Designing a nanobody against a DUF427 domain-containing protein

A glutamate sits in a loop of this bacterial DUF427 domain-containing protein, placing a negative charge in a site that also offers a leucine and a cluster of aromatic rings. The binder is a nanobody, with three variable loops, CDR1 to CDR3, on a supporting framework. All structures and binding effects described here are computed predictions, not laboratory measurements.

Target sequence: MKAIWNGVVIAQSDDIVVVEGNHYFPESSLNRDYVTFSNHHTMSALKGQASYYSLLVNGEMNTDAAWYYPDPKPEAEEIKGRVAFWKGVKIEP

Starting nanobody: QLQLVESGGGLVQAGGSMRLSCAASRNVRLSTVGWHRQAPGKQRELVAKIFRGITSYADSVKGRFTISRDNTKNTVYLQMNSLKVEDTAVYYCAAMIPGSPIDYWGQGTQVTVSS

Computed backbone of the complex, before any changes:
């Protein structure tokens, strides 16, 4: 499974957890050359506090395009630390 | 986008039963849907959630409350039995959907349990 943005593979792994139709990649599968810091956080009453990464590819920023739960609620433990994508990041085999 | 509408709240005597409904504007079959409640002066707390056929409950309601889903009606229910005065709260339905880390919330329905 691959996560693709602006023509590059951001993450690739066979170890995917799918929850609510979201593909959660292992954090270790991220290509850090394309990932930048974000201090944005949101709260999910169902999963806990989400943290974010932005993507930077060929000079283009996709702000907060990746999210993860570093300390999720117990019911979401299976996705702890895994990274999911939105904002036009393509998921394909 | 997704709209959630709660119904079924009202006044009930302690020991009684009540069923809440959460109607979704579209299919939530692949969503986690949960019931939360907020008592006066307290923080909102998760009461029960369902993802497909898997359910979980807060300790304070285990054995008394049952969450269920009717996919033909895009509706999630909370059956509340053996109600206590402490169950008095505004009850909210919330869901997470594919492609978003953000919860979607209904407006809430008041449940009042009298002694």

Residues are numbered sequentially along each chain, without an antibody scheme, which makes that glutamate the target's E20. Each mutant is made from the best nanobody so far, the incumbent, and compared with it.

The binder's D103, in CDR3, hydrogen bonds to target S44 and the backbone of target A45. What does D103M do?

Prediction: The mutant scores below the starting design, and the model cannot place it confidently. Methionine lacks the carboxylate of aspartate, so losing those hydrogen bonds is a likely cause.

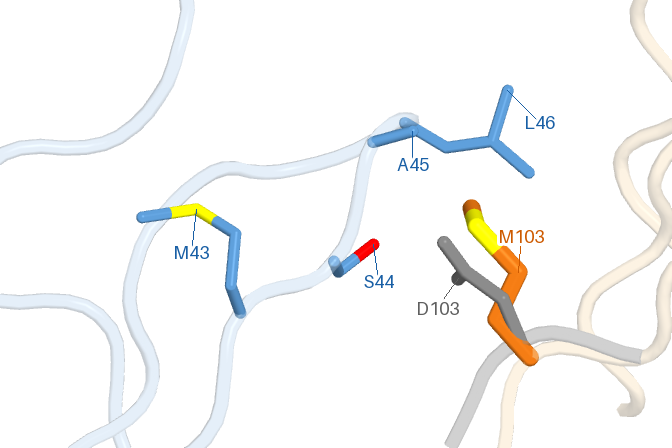
D103M laid onto the earlier pose near target S44 and A45, with the old side chain gray, the new one orange and target residues blue. Only one of the repeated predictions is pictured each time, with dashes for its possible hydrogen bonds; the text counts only contacts that most of the models share.

M96 in CDR3 rests against target S44, L46 and K47. How does the branched replacement M96I fare?

Prediction: It scores about level, and the incumbent stays. Isoleucine keeps target L46 and K47 and trades S44 for E20, apparently an even exchange.

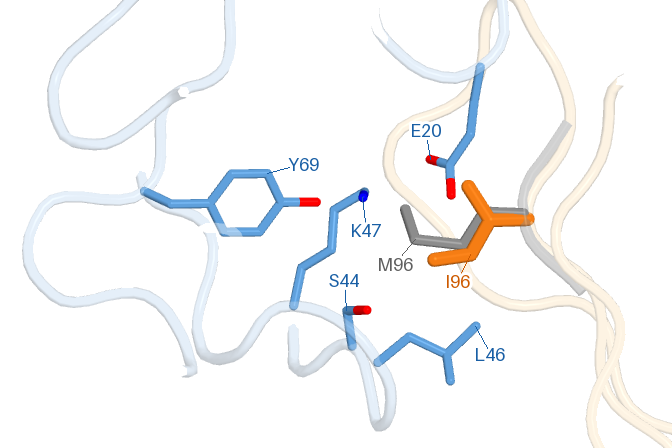
M96I among target E20, S44, L46 and K47.

I102 in CDR3 lies against target W86. What follows from I102P?

Prediction: The mutant is less likely to bind, by the model, and has no reliable pose. Proline restricts the backbone and removes its amide hydrogen, which may distort the loop.

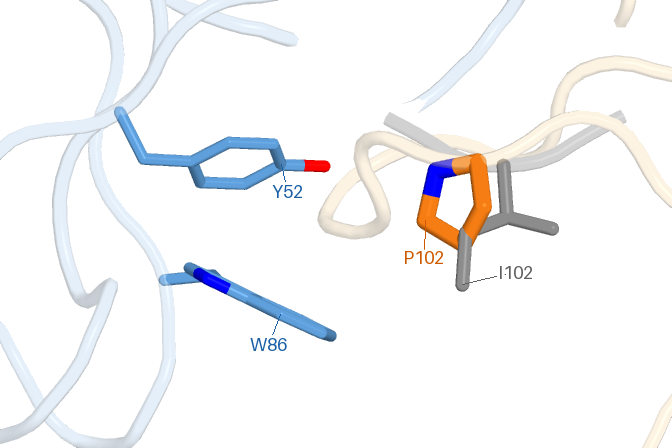
I102P beside target Y52 and W86.

K49 in CDR2 touches target L46 and E75. How does K49F compare?

Prediction: It is inferior by the score, with its placement uncertain. A flexible, positive side chain probably suits the acidic target E75 better than a rigid, uncharged ring does.

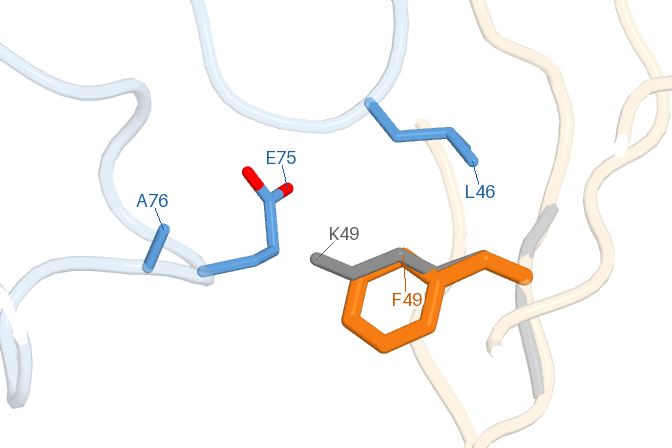
K49F laid onto the earlier pose near target L46 and E75.

P98 in CDR3 sits against target E20 and G21. What happens with P98S?

Prediction: The mutant scores above the incumbent and replaces it. S98 forms a hydrogen bond between its backbone and that of target E20, and also bonds to the backbone of target G21. The backbones of binder I97 and P101 gain bonds to target N22 and Y69 respectively, while binder I102 leaves target W86. Serine supplies donors that proline lacks, which probably helps it pair with this target loop.

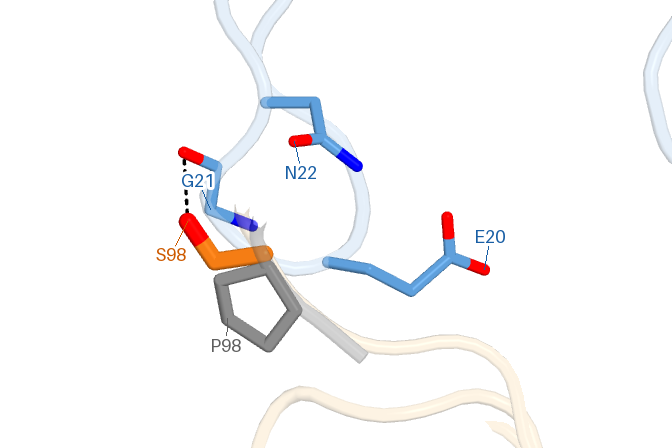
P98S with target E20, G21 and N22.

S100 in CDR3 only grazes target N22, W67 and W86. What comes of adding a ring with S100Y?

Prediction: The mutant scores far below the incumbent, and no dependable complex emerges. There may be too little room for tyrosine beside the target's tryptophans.

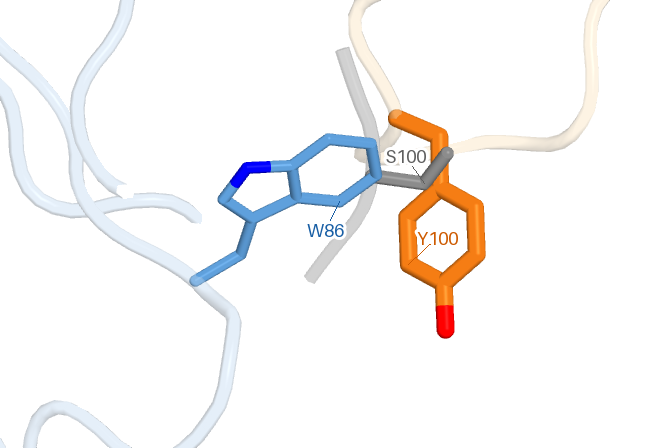
S100Y next to target W86.

T32 in CDR1 hydrogen bonds to target E20 and touches target L46. What is the effect of T32D?

Prediction: Binding is less likely, by the model. Aspartate brings its negative charge close to target E20, so repulsion is the probable cause. Other contacts shift too, with binder M96 losing target S44 and L46.

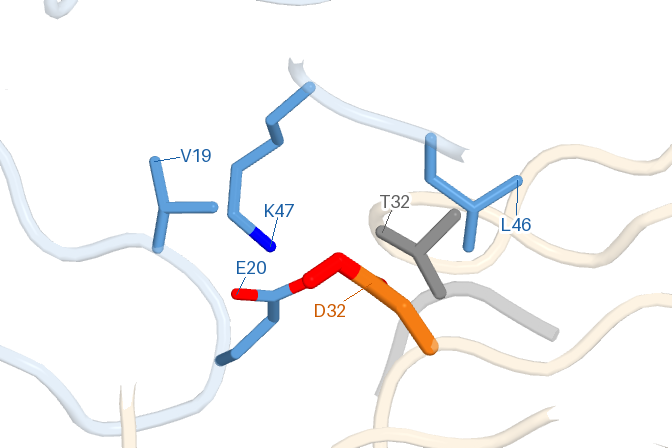
T32D near target V19, E20, L46 and K47.

I97 in CDR3 bonds through its backbone to target N22. Where does I97D rank?

Prediction: It scores below the incumbent. D97 only brushes target E20 and N22, and the bonds from binder S98 to target G21 and binder P101 to target Y69 disappear. An acid near the target's glutamate may unsettle the loop.

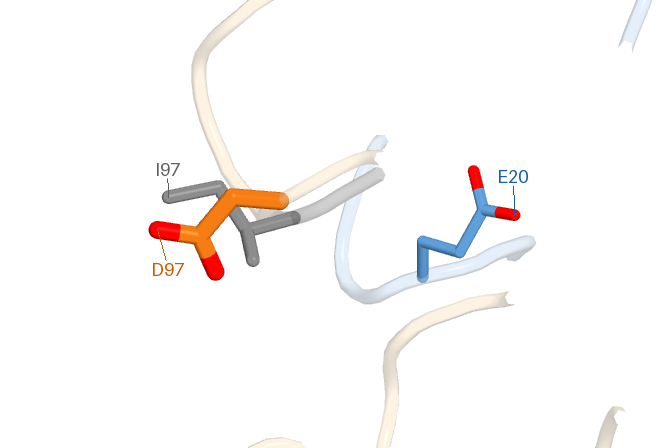
I97D beside target E20.

G99 in CDR3 also makes a backbone hydrogen bond to target N22. What does G99S change?

Prediction: The mutant is inferior by the score. That bond is lost, although binder S98 picks one up, and binder M96 loses target E20, S44 and K47. Glycine may permit a backbone shape that serine adopts less easily.

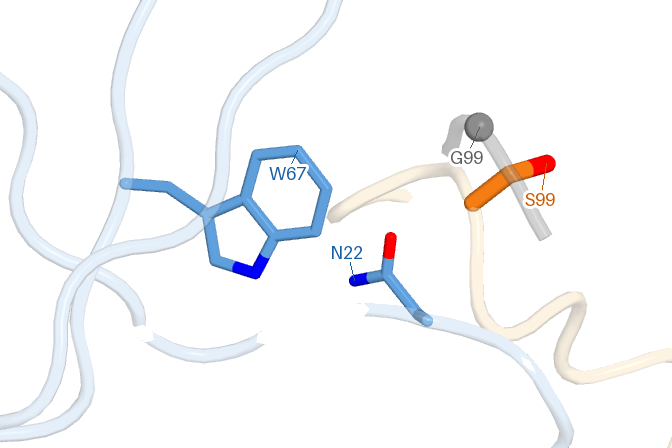
G99S with target N22 and W67.

L30 in CDR1 makes only glancing contact with target E20. Does its isomer, in L30I, make a difference?

Prediction: The score is essentially unchanged, so leucine stays. Isoleucine settles against target E20, but that contact seems to add little.

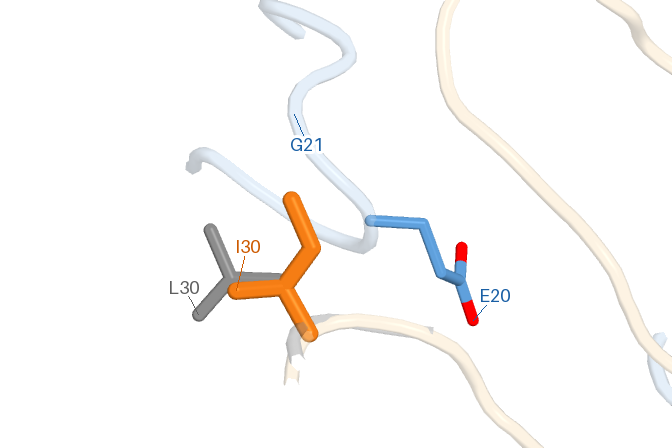
L30I near target E20 and G21.

A94, at the base of CDR3, has no consistent contact with the target. How does A94V fare?

Prediction: It is superior by the score and is carried forward. Valine reaches target L46, probably burying nonpolar surface that alanine is too short to cover.

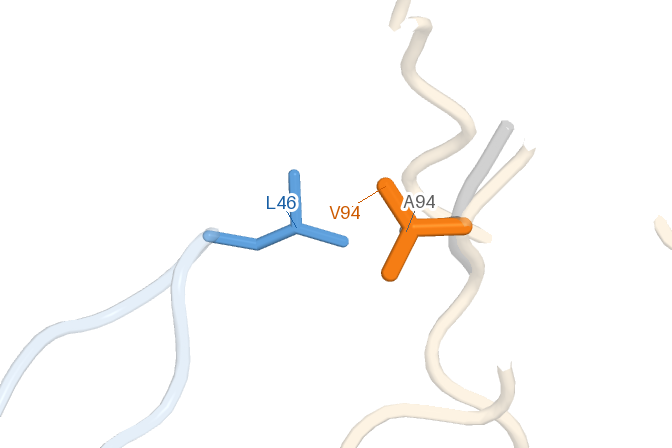
A94V beside target L46.

The binder's M96 now touches target E20, S44, L46 and K47. What happens with M96H?

Prediction: This mutant is less likely to bind, by the model. Histidine gains a hydrogen bond to target Y69 but keeps only K47 of the former partners. Its compact, polar ring seems to fill this space less well.

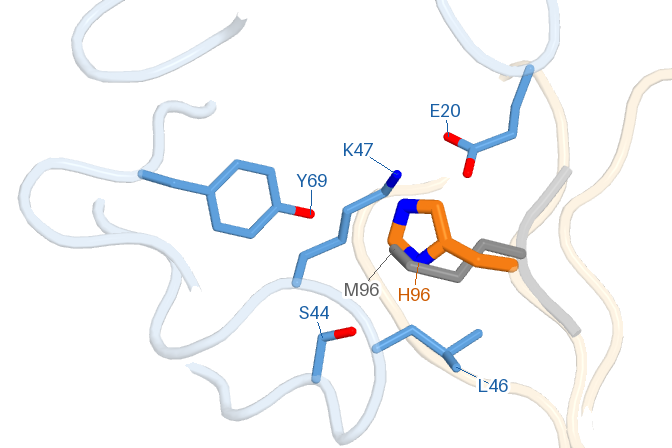
M96H among target E20, L46, K47 and Y69.

V28 in CDR1 makes no lasting contact with the target. What does V28I do?

Prediction: The mutant scores above the incumbent and takes its place. I28 has no stable target contact either, though binder L30 now leans on target E20. The contacts do not clearly explain the gain, since L30I reaches the same residue without benefit.

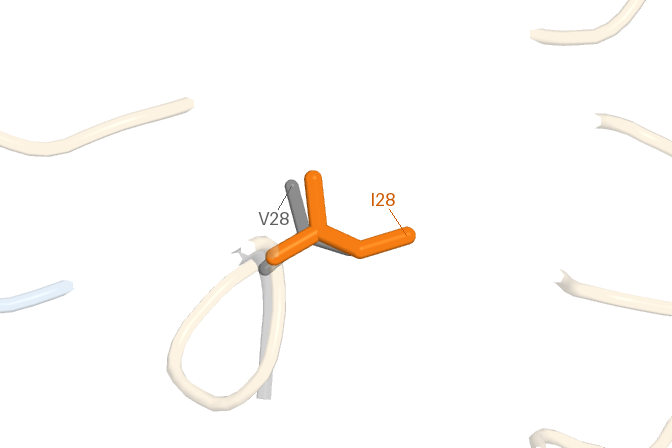
V28I, with no target residue close enough to draw.

In CDR3, A95 skims target L46, and S100 now rests on target W86. How do A95S and S100N do together?

Prediction: The pair scores about the same as the incumbent and is not kept. Both positions hold their contacts. Binder T32 gains a backbone bond to target E20, while binder L30 loses target E20 and binder M96 loses target S44, changes that may cancel.

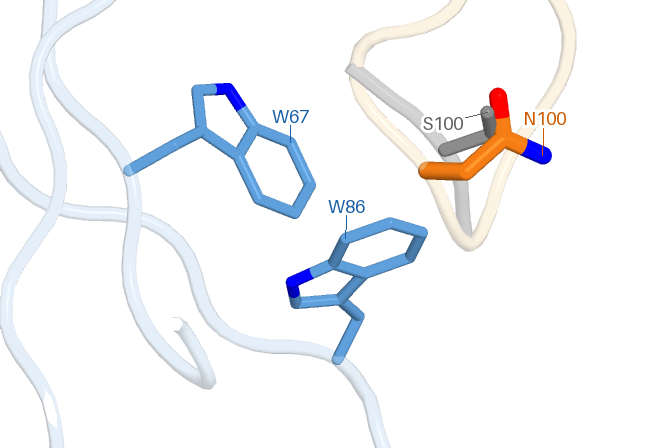
S100N with target W67 and W86.

The binder's M96 now lies against target S44, L46 and K47, while its I97 lightly touches target E20 and N22. What results from M96K with I97Q?

Prediction: The mutant is more likely to bind, by the model, and both replacements are kept. K96 contacts target E20, L46 and K47, and Q97 just brushes target N22. Binder T32 gains a backbone bond to target E20 as binder S98 loses its own. Lysine may offer both a long nonpolar stem and a charge suited to the glutamate, but no salt bridge appears there, and neither replacement can be credited alone.

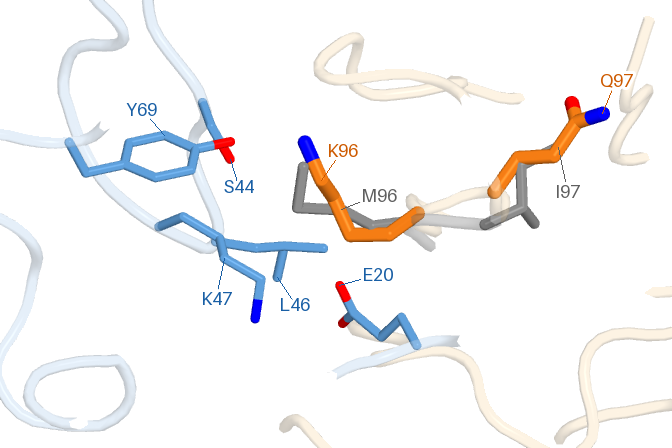
M96K and I97Q near target E20, S44, L46 and K47.

F51 in CDR2 covers target V19 and E20. What does the added hydroxyl of F51Y bring?

Prediction: The mutant roughly ties with the incumbent, which stays. Tyrosine adds a hydrogen bond to the backbone of target E20, but binder R52 loses its bond to the backbone of target V18 and its salt bridge with target E78, possibly offsetting the gain.

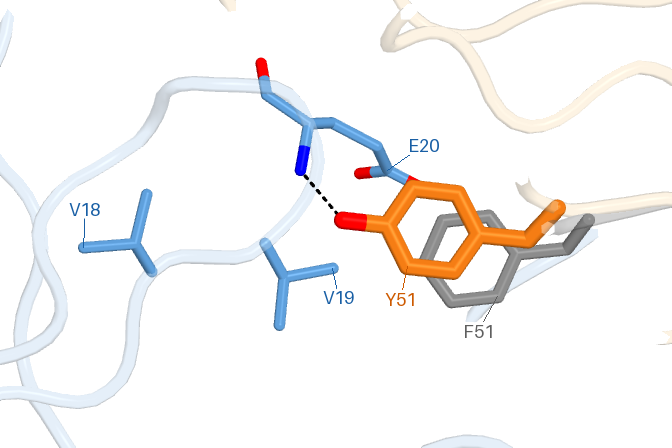
F51Y beside target V18, V19 and E20.

The best design overall carries V28I, A94V, M96K, I97Q and P98S. It scores far above the start, and its interface is predicted with confidence.

Final nanobody: QLQLVESGGGLVQAGGSMRLSCAASRNIRLSTVGWHRQAPGKQRELVAKIFRGITSYADSVKGRFTISRDNTKNTVYLQMNSLKVEDTAVYYCVAKQSGSPIDYWGQGTQVTVSS

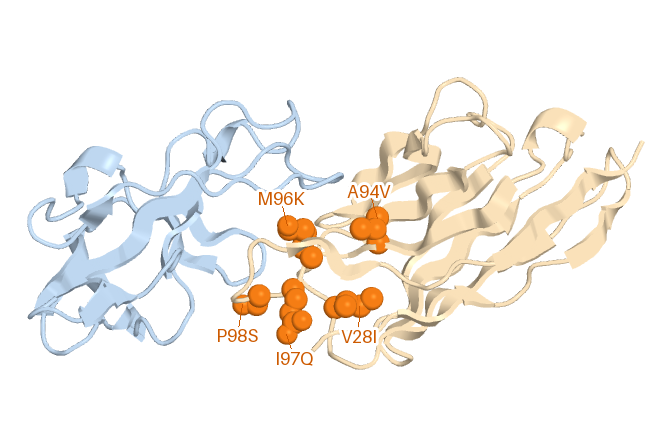
The final complex, with the target pale blue, the binder pale orange and side chains that differ from the start as orange spheres.

The predictions favor a binder that meets the target's E20 to N22 loop with hydrogen bonds, using threonine at 32, serine at 98 and glycine at 99. Against target L46 they favor valine at binder position 94 and a side chain with an aliphatic stretch at 96, where lysine does best when paired with glutamine at 97. Isoleucine at 28 also helps, perhaps indirectly.

Around this core, the favored binder keeps D103 bonded to target S44 and A45, K49 and R52 paired with target E75 and E78 respectively, F51 over target V19, and P101 and I102 against the target's aromatic cluster. The predictions argue against acids at binder positions 32 and 97, rings such as phenylalanine at 49, histidine at 96 and especially tyrosine at 100, and against serine at 99, proline at 102 or methionine at 103.